# Nanobody substitutions against an ANR family regulator

The target is an ANR family transcriptional regulator from Erwiniaceae, or possibly one domain of it.

Target sequence: MPMNPARGRLMNQYAAYALGAVKAERELRYSDAAVLWFKAMHAPCCSKNSDWAEKRNEFCAAAVKRTQGRKNARQRV

Starting nanobody sequence: QLQLVESGGGLVQAGGSMRLSCAASRNLDEYAMGWHRQAPGKQRELVARISDFGEHAADSVKGRFTISRDNTKNTVYLQMNSLKVEDTAVYYCAARVFLSSYTYWGQGTQVTVSS

Modelled complex:
């Protein structure tokens, strides 16, 4: 009953980052989510999962930029 | 502005090997670097990417293509082994900063694999 470490560990590593990223997104912590999606897209995984993580990373990075733009505008006096 | 220049493409027989280079105009420490390719009539697709957090290769090239980088030369490489005719495409170098949605692209280098 040999365990396939690549299968088990690859799913755990990608899944851990992706689950953390999803939680961060739900909590509107887009910078944290972007970090976790970026790590997910470089973890060993299939191309579908890597593509998904890349798309979510791009979404979260854009959300960070919009938030920073609004803060900069409000800080202008 | 980051500028990327690809080189190393050309004609190669199926089963052969080729290495592509992507020279960057500045230090790569904060960039995720990647190779994409576009075959005639197809959409551009990811081939491989590398950053401080690791590397990933597309399912179609795993075990055959290896991405690497040399930060002292501001250069990223794609080693392509066991080339197949379906690897024929224009190969583009890409770079993106971690928290940016903007991607810098090179001009592309043609790789043609003959049977």
């Amino acid at each position: 009953m040999p365990m396939n470490p690549a299968r088990g560990r690859l799913m755990n590593q990608y899944a851990a980052y992706a689950l953390g990223a999803v939680k961060a997104e739900r909590e509107l912590r887009y910078s944290d989510a972007a970090v976790l999606w970026f790590k997910a897209m470089h973890a060993p995984c299939c191309s579908k999962n890597s593509d998904w993580a890349e798309k979510r990373n791009e979404f979260c990075a854009a959300a960070v930029k919009r938030t920073q733009g609004r803060k900069n505008a409000r800080q202008r006096v | 502005q980051l500028q990327l220049v690809e080189s190393g493409g050309g004609l190669v027989q199926a089963g052969g090997s080729m290495r592509l280079s992507c020279a960057a105009s500045r230090n790569l420490d904060e960039y995720a670097m990647g190779w994409h390719r576009q075959a005639p009539g197809k959409q551009r697709e990811l081939v491989a990417r590398i950053s401080d957090f690791g590397e990933h290769a597309a399912d179609s090239v795993k075990g055959r293509f290896t991405i690497s980088r040399d930060n002292t030369k501001n250069t990223v490489y794609l080693q392509m082994n066991s080339l197949k005719v379906e690897d024929t495409a224009v190969y583009y170098c890409a770079a993106r900063v971690f928290l940016s949605s903007y991607t810098y692209w090179g001009q592309g280098t043609q790789v043609t694999v003959s049977s």

The site on the target is mostly helical. One stretch includes V35, F38, M41 and H42, another runs from S47 to K65, and a loop from A43 to C46 joins them.

All structures and binding outcomes here come from computation, and none is measured. The starting nanobody has no reliable placement on the target. Each mutant makes one substitution in the running best and is compared with it.

## A32->G

Is the A32->G mutant a weaker or stronger partner for the target? Far stronger, the prediction says. With glycine at this CDR1 position, the nanobody settles into a defined pose, its G32 just grazing the target's F38 and H42. Removing a methyl group probably lets the surfaces fit together. This mutant becomes the running best.

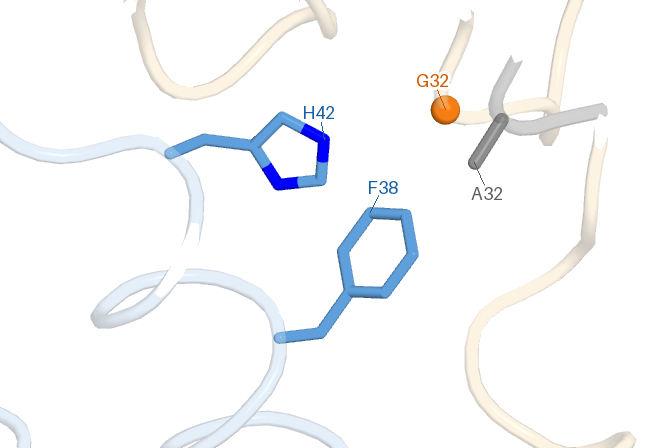
A32->G, with the old side chain in gray, the new residue in orange and the target's F38 and H42 in blue. The close-ups each come from a single predicted structure, whose polar contacts are dashed; the text counts only contacts that most of the models share.

## S51->V

What does S51->V do to predicted affinity? It reduces it. Serine in CDR2 rests against the target's H42, whereas the valine mutant cannot be placed reliably. A branched, nonpolar side chain may be too bulky here, and serine stays.

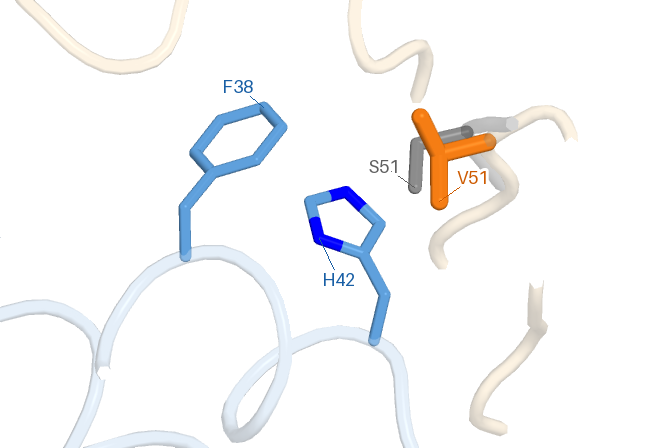
S51->V beside the target's F38 and H42.

## F98->V

How would we sum up F98->V? Enhanced binding, as modelled. Both residues at this CDR3 position lie against the target's V35 and F38 and hydrogen bond through the backbone to its N57. Valine seems sufficient for this hydrophobic patch, though the unchanged contacts do not explain the gain. V98 is carried forward with G32.

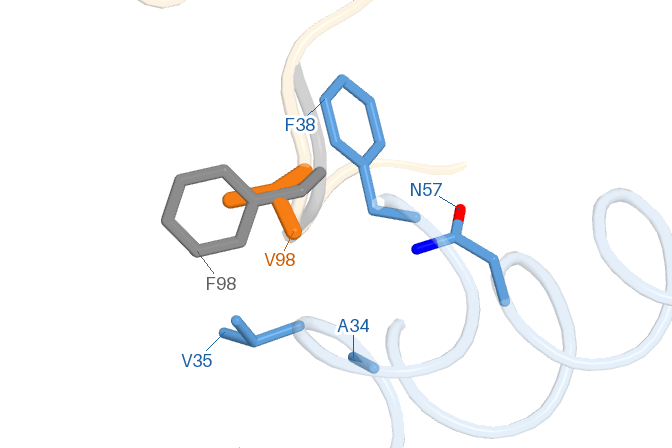
F98->V with the target's A34, V35, F38 and N57.

## R49->Q

Does R49->Q make a weaker or stronger partner? Far weaker, by prediction. This CDR2 arginine forms salt bridges with the target's D51 and E54, hydrogen bonds to S50 and the backbones of M41 and S50, and lies along M41, H42 and E54. With glutamine, no dependable pose emerges, probably because it lacks the reach and charge that suit this acidic patch. Arginine stays.

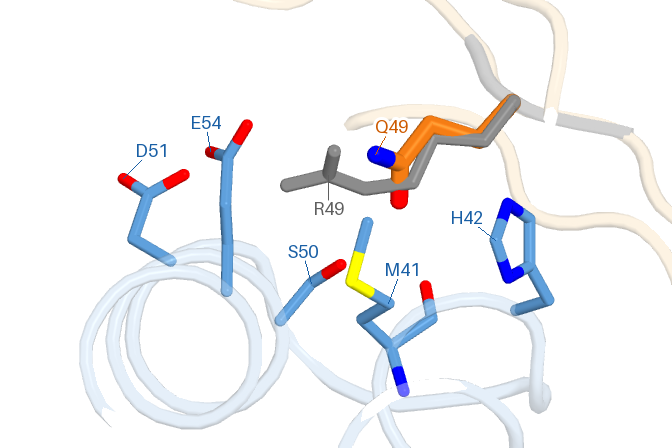
R49->Q laid onto the earlier design's pose, with the target's M41, H42, S50, D51 and E54.

## V97->M

What happens to computed affinity with V97->M? It stays about the same. Either CDR3 side chain only brushes the target's F38, so the extra length seems to find little use. The binder's S51 gains contact with F38 without evident benefit, and valine is kept.

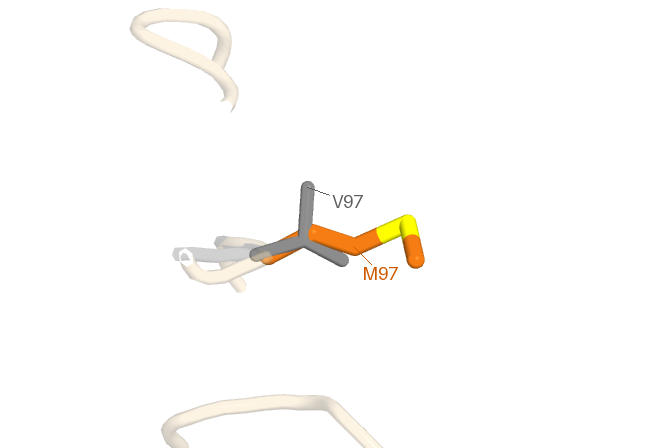
V97->M, with no target residue near enough to draw.

## R49->L

What is the consequence of R49->L? Greatly reduced predicted binding. Leucine can supply none of arginine's side-chain bonds to the target's M41, S50, D51 and E54, and the mutant has no settled pose. Hydrophobic bulk appears to be no replacement for that polar network, so R49 remains.

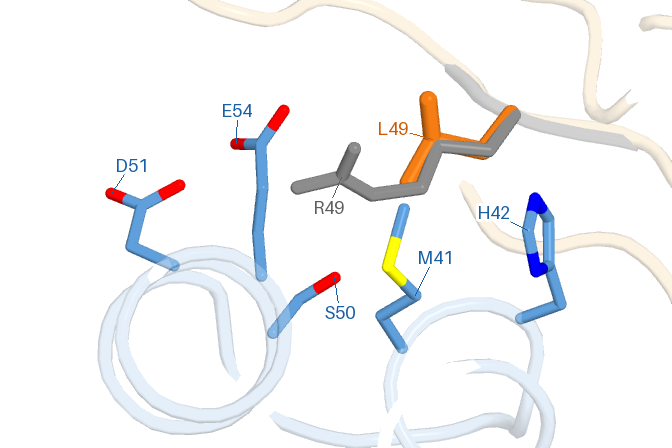
R49->L overlaid on the earlier design's pose, beside the target's M41, H42, S50, D51 and E54.

## A58->S

Is the A58->S mutant weaker or stronger? Apparently neither, in the prediction. Alanine and serine both skim the target's S47 from CDR2, and the added hydroxyl picks up no hydrogen bond to the target. The running best is unchanged.

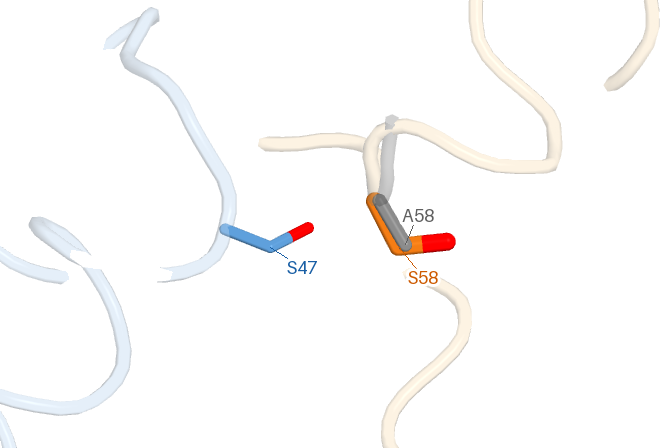
A58->S next to the target's S47.

## G32->D

What does G32->D do to modelled affinity? It lowers it sharply. Glycine sits lightly against the target's F38 and H42, and with aspartate the placement becomes uncertain. A side chain probably crowds this spot, and burying a charge beside an aromatic ring may add to the cost. Glycine stays.

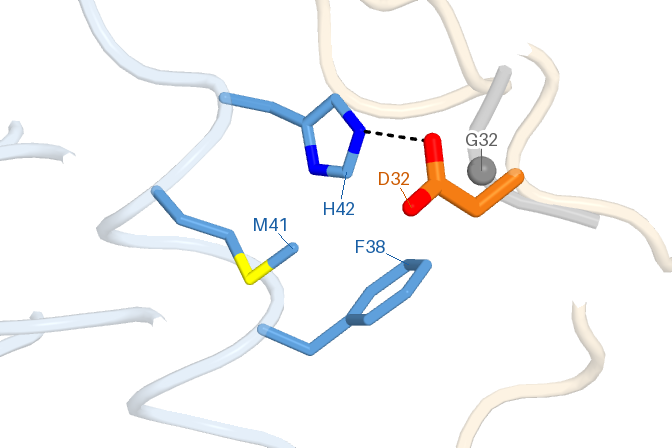
G32->D with the target's F38, M41 and H42.

## G32->A

What follows from G32->A, now that the binder carries V98? Much reduced binding, as computed. Alanine presses on the target's F38, which glycine only grazes. Elsewhere, the binder's R49 stops packing against target E54, its H56 loses a hydrogen bond to the target's C45 backbone, and its R96 loses a salt bridge to E54. Even a methyl group seems to act as a wedge, so G32 is kept.

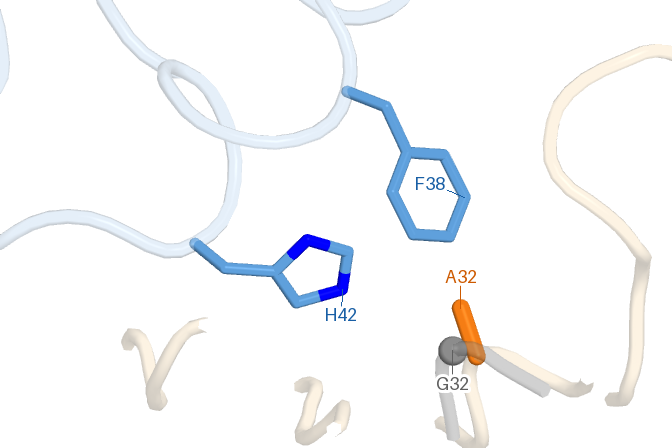
G32->A beside the target's F38 and H42.

## R96->S

Does R96->S weaken or strengthen the partnership? It is predicted to weaken it greatly. This CDR3 arginine forms salt bridges with the target's E54 and E58 and a hydrogen bond with N57. Serine manages only a faint touch on target F38, and the binder's S101 loses contact with E58. Serine is probably too short to reach that polar helix face, and arginine stays.

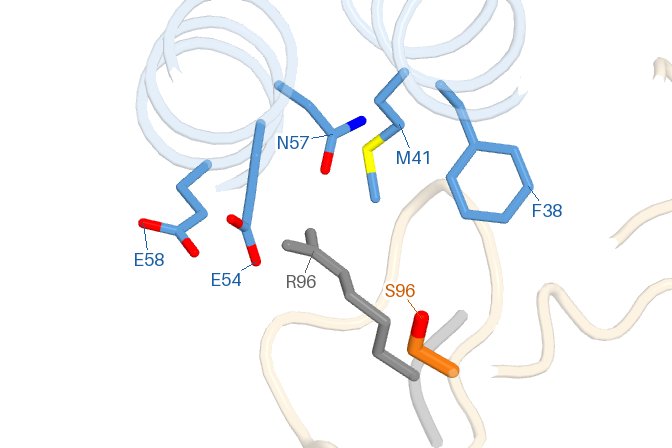
R96->S with the target's F38, M41, E54, N57 and E58.

## H56->F

How does H56->F affect expected affinity? It cuts it severely. Histidine in CDR2 nestles among the target's H42, C45 and S50 and hydrogen bonds to the C45 backbone. The phenylalanine mutant finds no convincing pose, which suggests that the spot needs a compact, polar ring. H56 is retained.

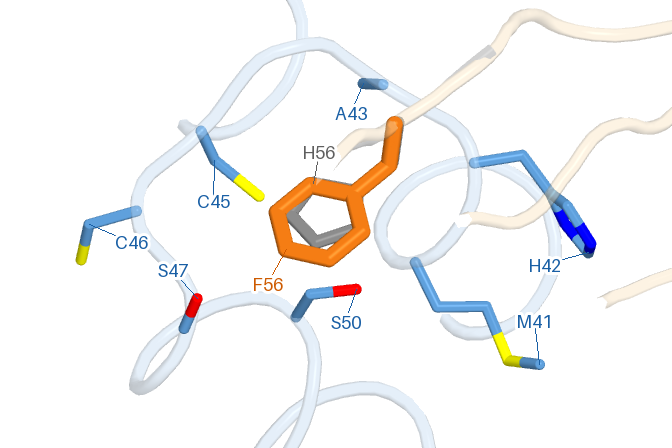
H56->F laid onto the earlier design's pose, among target residues including H42, C45 and S50.

## A57->P

How would we describe the effect of A57->P? Reduced binding, by prediction. Alanine's light touch on the target's C45 disappears, as does the hydrogen bond from the binder's K62 to the C45 backbone. Proline restricts the main chain and may distort this end of CDR2, so alanine stays.

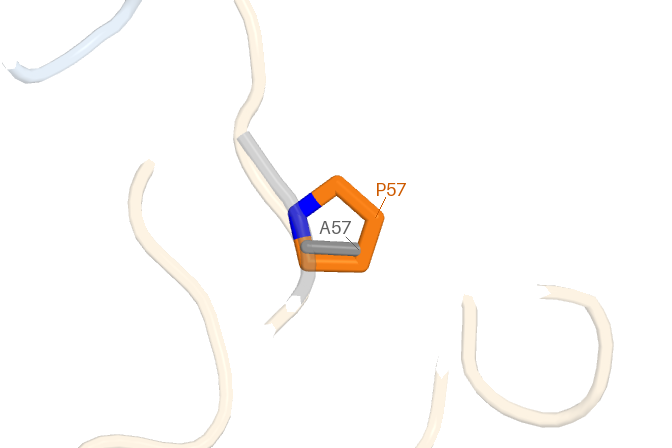
A57->P, with no target residue close enough to show.

## R49->I

Is the R49->I mutant a weaker or stronger partner? Far weaker, as modelled. Arginine's network around the target's S50, D51 and E54 gives way to an uncertain pose. Glutamine, leucine and isoleucine differ in shape and polarity, but all lack a long, positively charged side chain, the likely requirement. R49 stays.

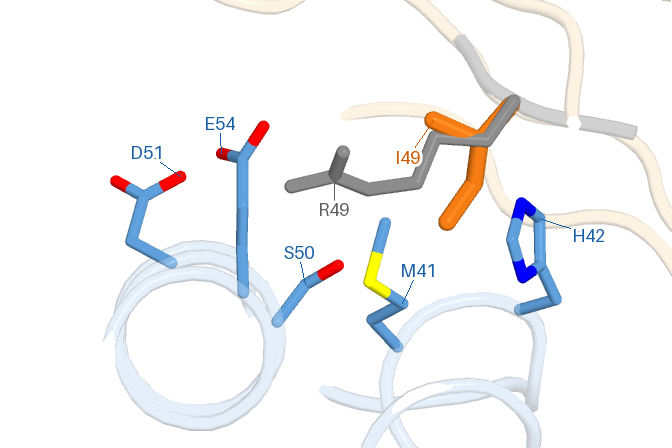
R49->I superimposed on the earlier design's pose, with the target's M41, H42, S50, D51 and E54.

## F53->W

What does F53->W do to predicted affinity? It leaves it much as it is. Both rings lie against the target's F38 and K39, so this CDR2 position seems to have room for a larger aromatic group without profiting from it. Phenylalanine is kept.

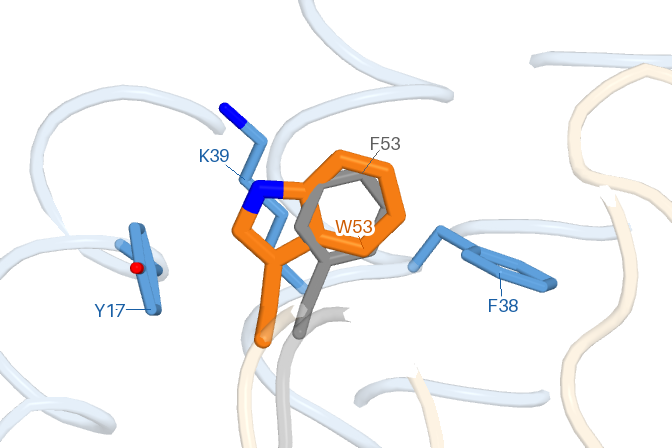
F53->W with the target's Y17, F38 and K39.

## S100->W

What is the upshot of S100->W? Reduced computed binding. Serine in CDR3 grazes the target's A61, while tryptophan brushes N57, A61 and K65 without seating firmly on any. Such glancing contacts may not repay the cost of fitting in a large ring. Serine stays.

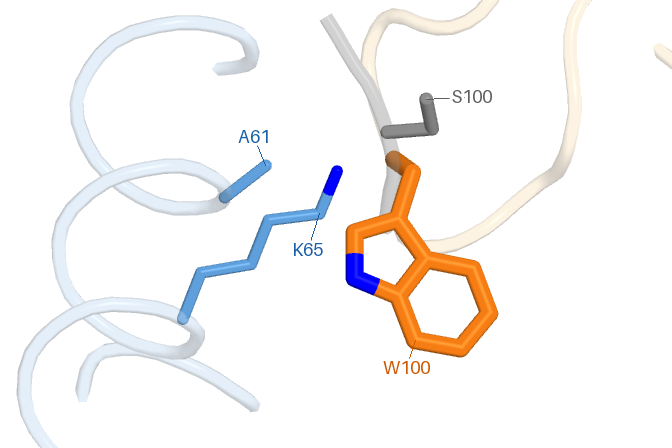
S100->W near the target's A61 and K65.

## T103->D

Does T103->D give a weaker or stronger partner? Far stronger, according to the prediction. Neither residue at this CDR3 position keeps a lasting contact with the target, but other contacts shift. The binder's R96 comes to lie against target F38 and M41, and its S51 against F38. Meanwhile R96 gives up its salt bridges to target E54 and E58, and the binder's S101 leaves E58.

The new negative charge may reposition R96 or reshape the loop, though the contacts alone do not explain so large a gain. D103 joins G32 and V98 in the running best.

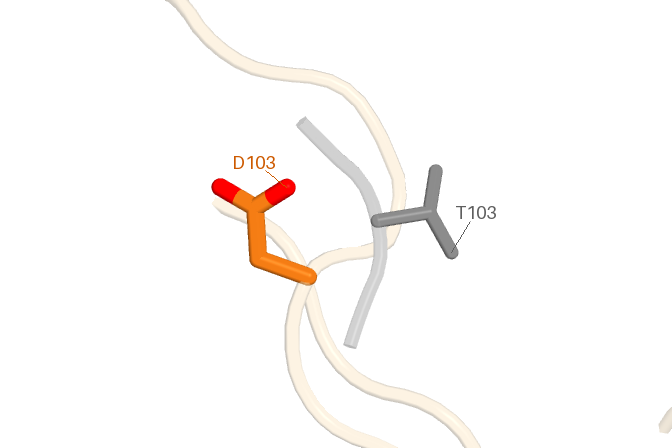
T103->D, with no target residue within drawing range.

## R96->Y

What becomes of modelled affinity with R96->Y? It falls steeply. Tyrosine keeps arginine's contacts with the target's F38 and M41 and adds packing and a hydrogen bond at H42, but drops the bond to N57. The binder's V98 also leaves target A34, and its L99 loses a backbone hydrogen bond to target K65. Arginine's flexible reach toward N57, which serine also lacks, may help to seat CDR3. R96 stays.

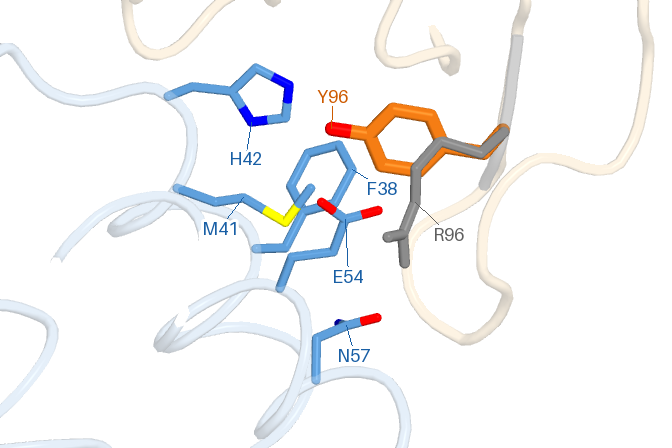
R96->Y with the target's F38, M41, H42, E54 and N57.

## H56->Y

How would we sum up H56->Y? Greatly reduced binding, as predicted. Histidine fits against the target's H42, C45 and S50, whereas tyrosine leaves the nanobody without a trustworthy placement. Like phenylalanine it has a larger ring, and its hydroxyl is probably ill placed to reproduce the bond to the C45 backbone. Histidine is kept.

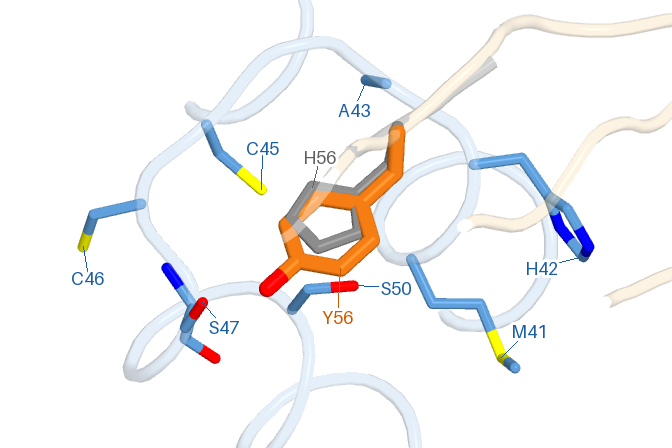
H56->Y overlaid on the earlier design's pose, among target residues including H42, C45 and S50.

## G54->Y

Is the G54->Y mutant weaker or stronger? Far weaker, the computation suggests. Glycine in CDR2 just meets the target's H42, and with tyrosine no clear pose forms. The ring may collide with the target, or the turn may need backbone angles that favor glycine. G54 stays.

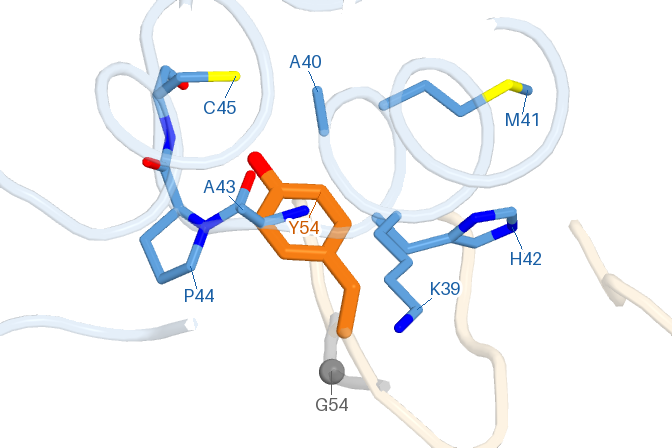
G54->Y laid onto the earlier design's pose, with target residues K39 through C45.

## The best design and what the target wants

The best design overall carries A32->G, F98->V and T103->D. It is predicted to bind far better than the start, with a confidently modelled interface.

Final sequence: QLQLVESGGGLVQAGGSMRLSCAASRNLDEYGMGWHRQAPGKQRELVARISDFGEHAADSVKGRFTISRDNTKNTVYLQMNSLKVEDTAVYYCAARVVLSSYDYWGQGTQVTVSS

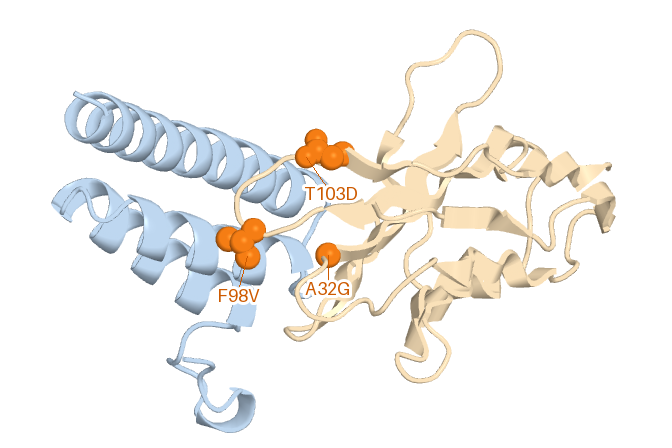
The whole final complex, with the target in pale blue, the binder in pale orange and the side chains that differ from the start as orange spheres.

Around the target's loop and the helix ends beside it, the predictions favor specific polar side chains. The binder's R49 pairs with target E54 and hydrogen bonds to M41 and S50, while its H56 bonds to the C45 backbone. The binder's E55 adds a backbone bond to target H42, and its framework residues D59 and K62 engage target C45 to S47, though these positions are untested.

Along the helices, the predictions favor an aromatic ring at binder position 53 against target F38 and K39, and valine over phenylalanine at 98 against A34, V35 and F38. They favor arginine at 96, lying across target F38 and M41 and bonding to N57, with the binder's L99 extending the interface to A61, V64 and K65. Aspartate is preferred to threonine at 103, apparently through an indirect effect.

Where the binder faces the target's H42 at positions 32, 51 and 54, the predictions favor small residues: glycine, serine and glycine, respectively. They argue against added bulk there, against larger rings at 56, proline at 57 and tryptophan at 100, and against giving up either R49 or R96.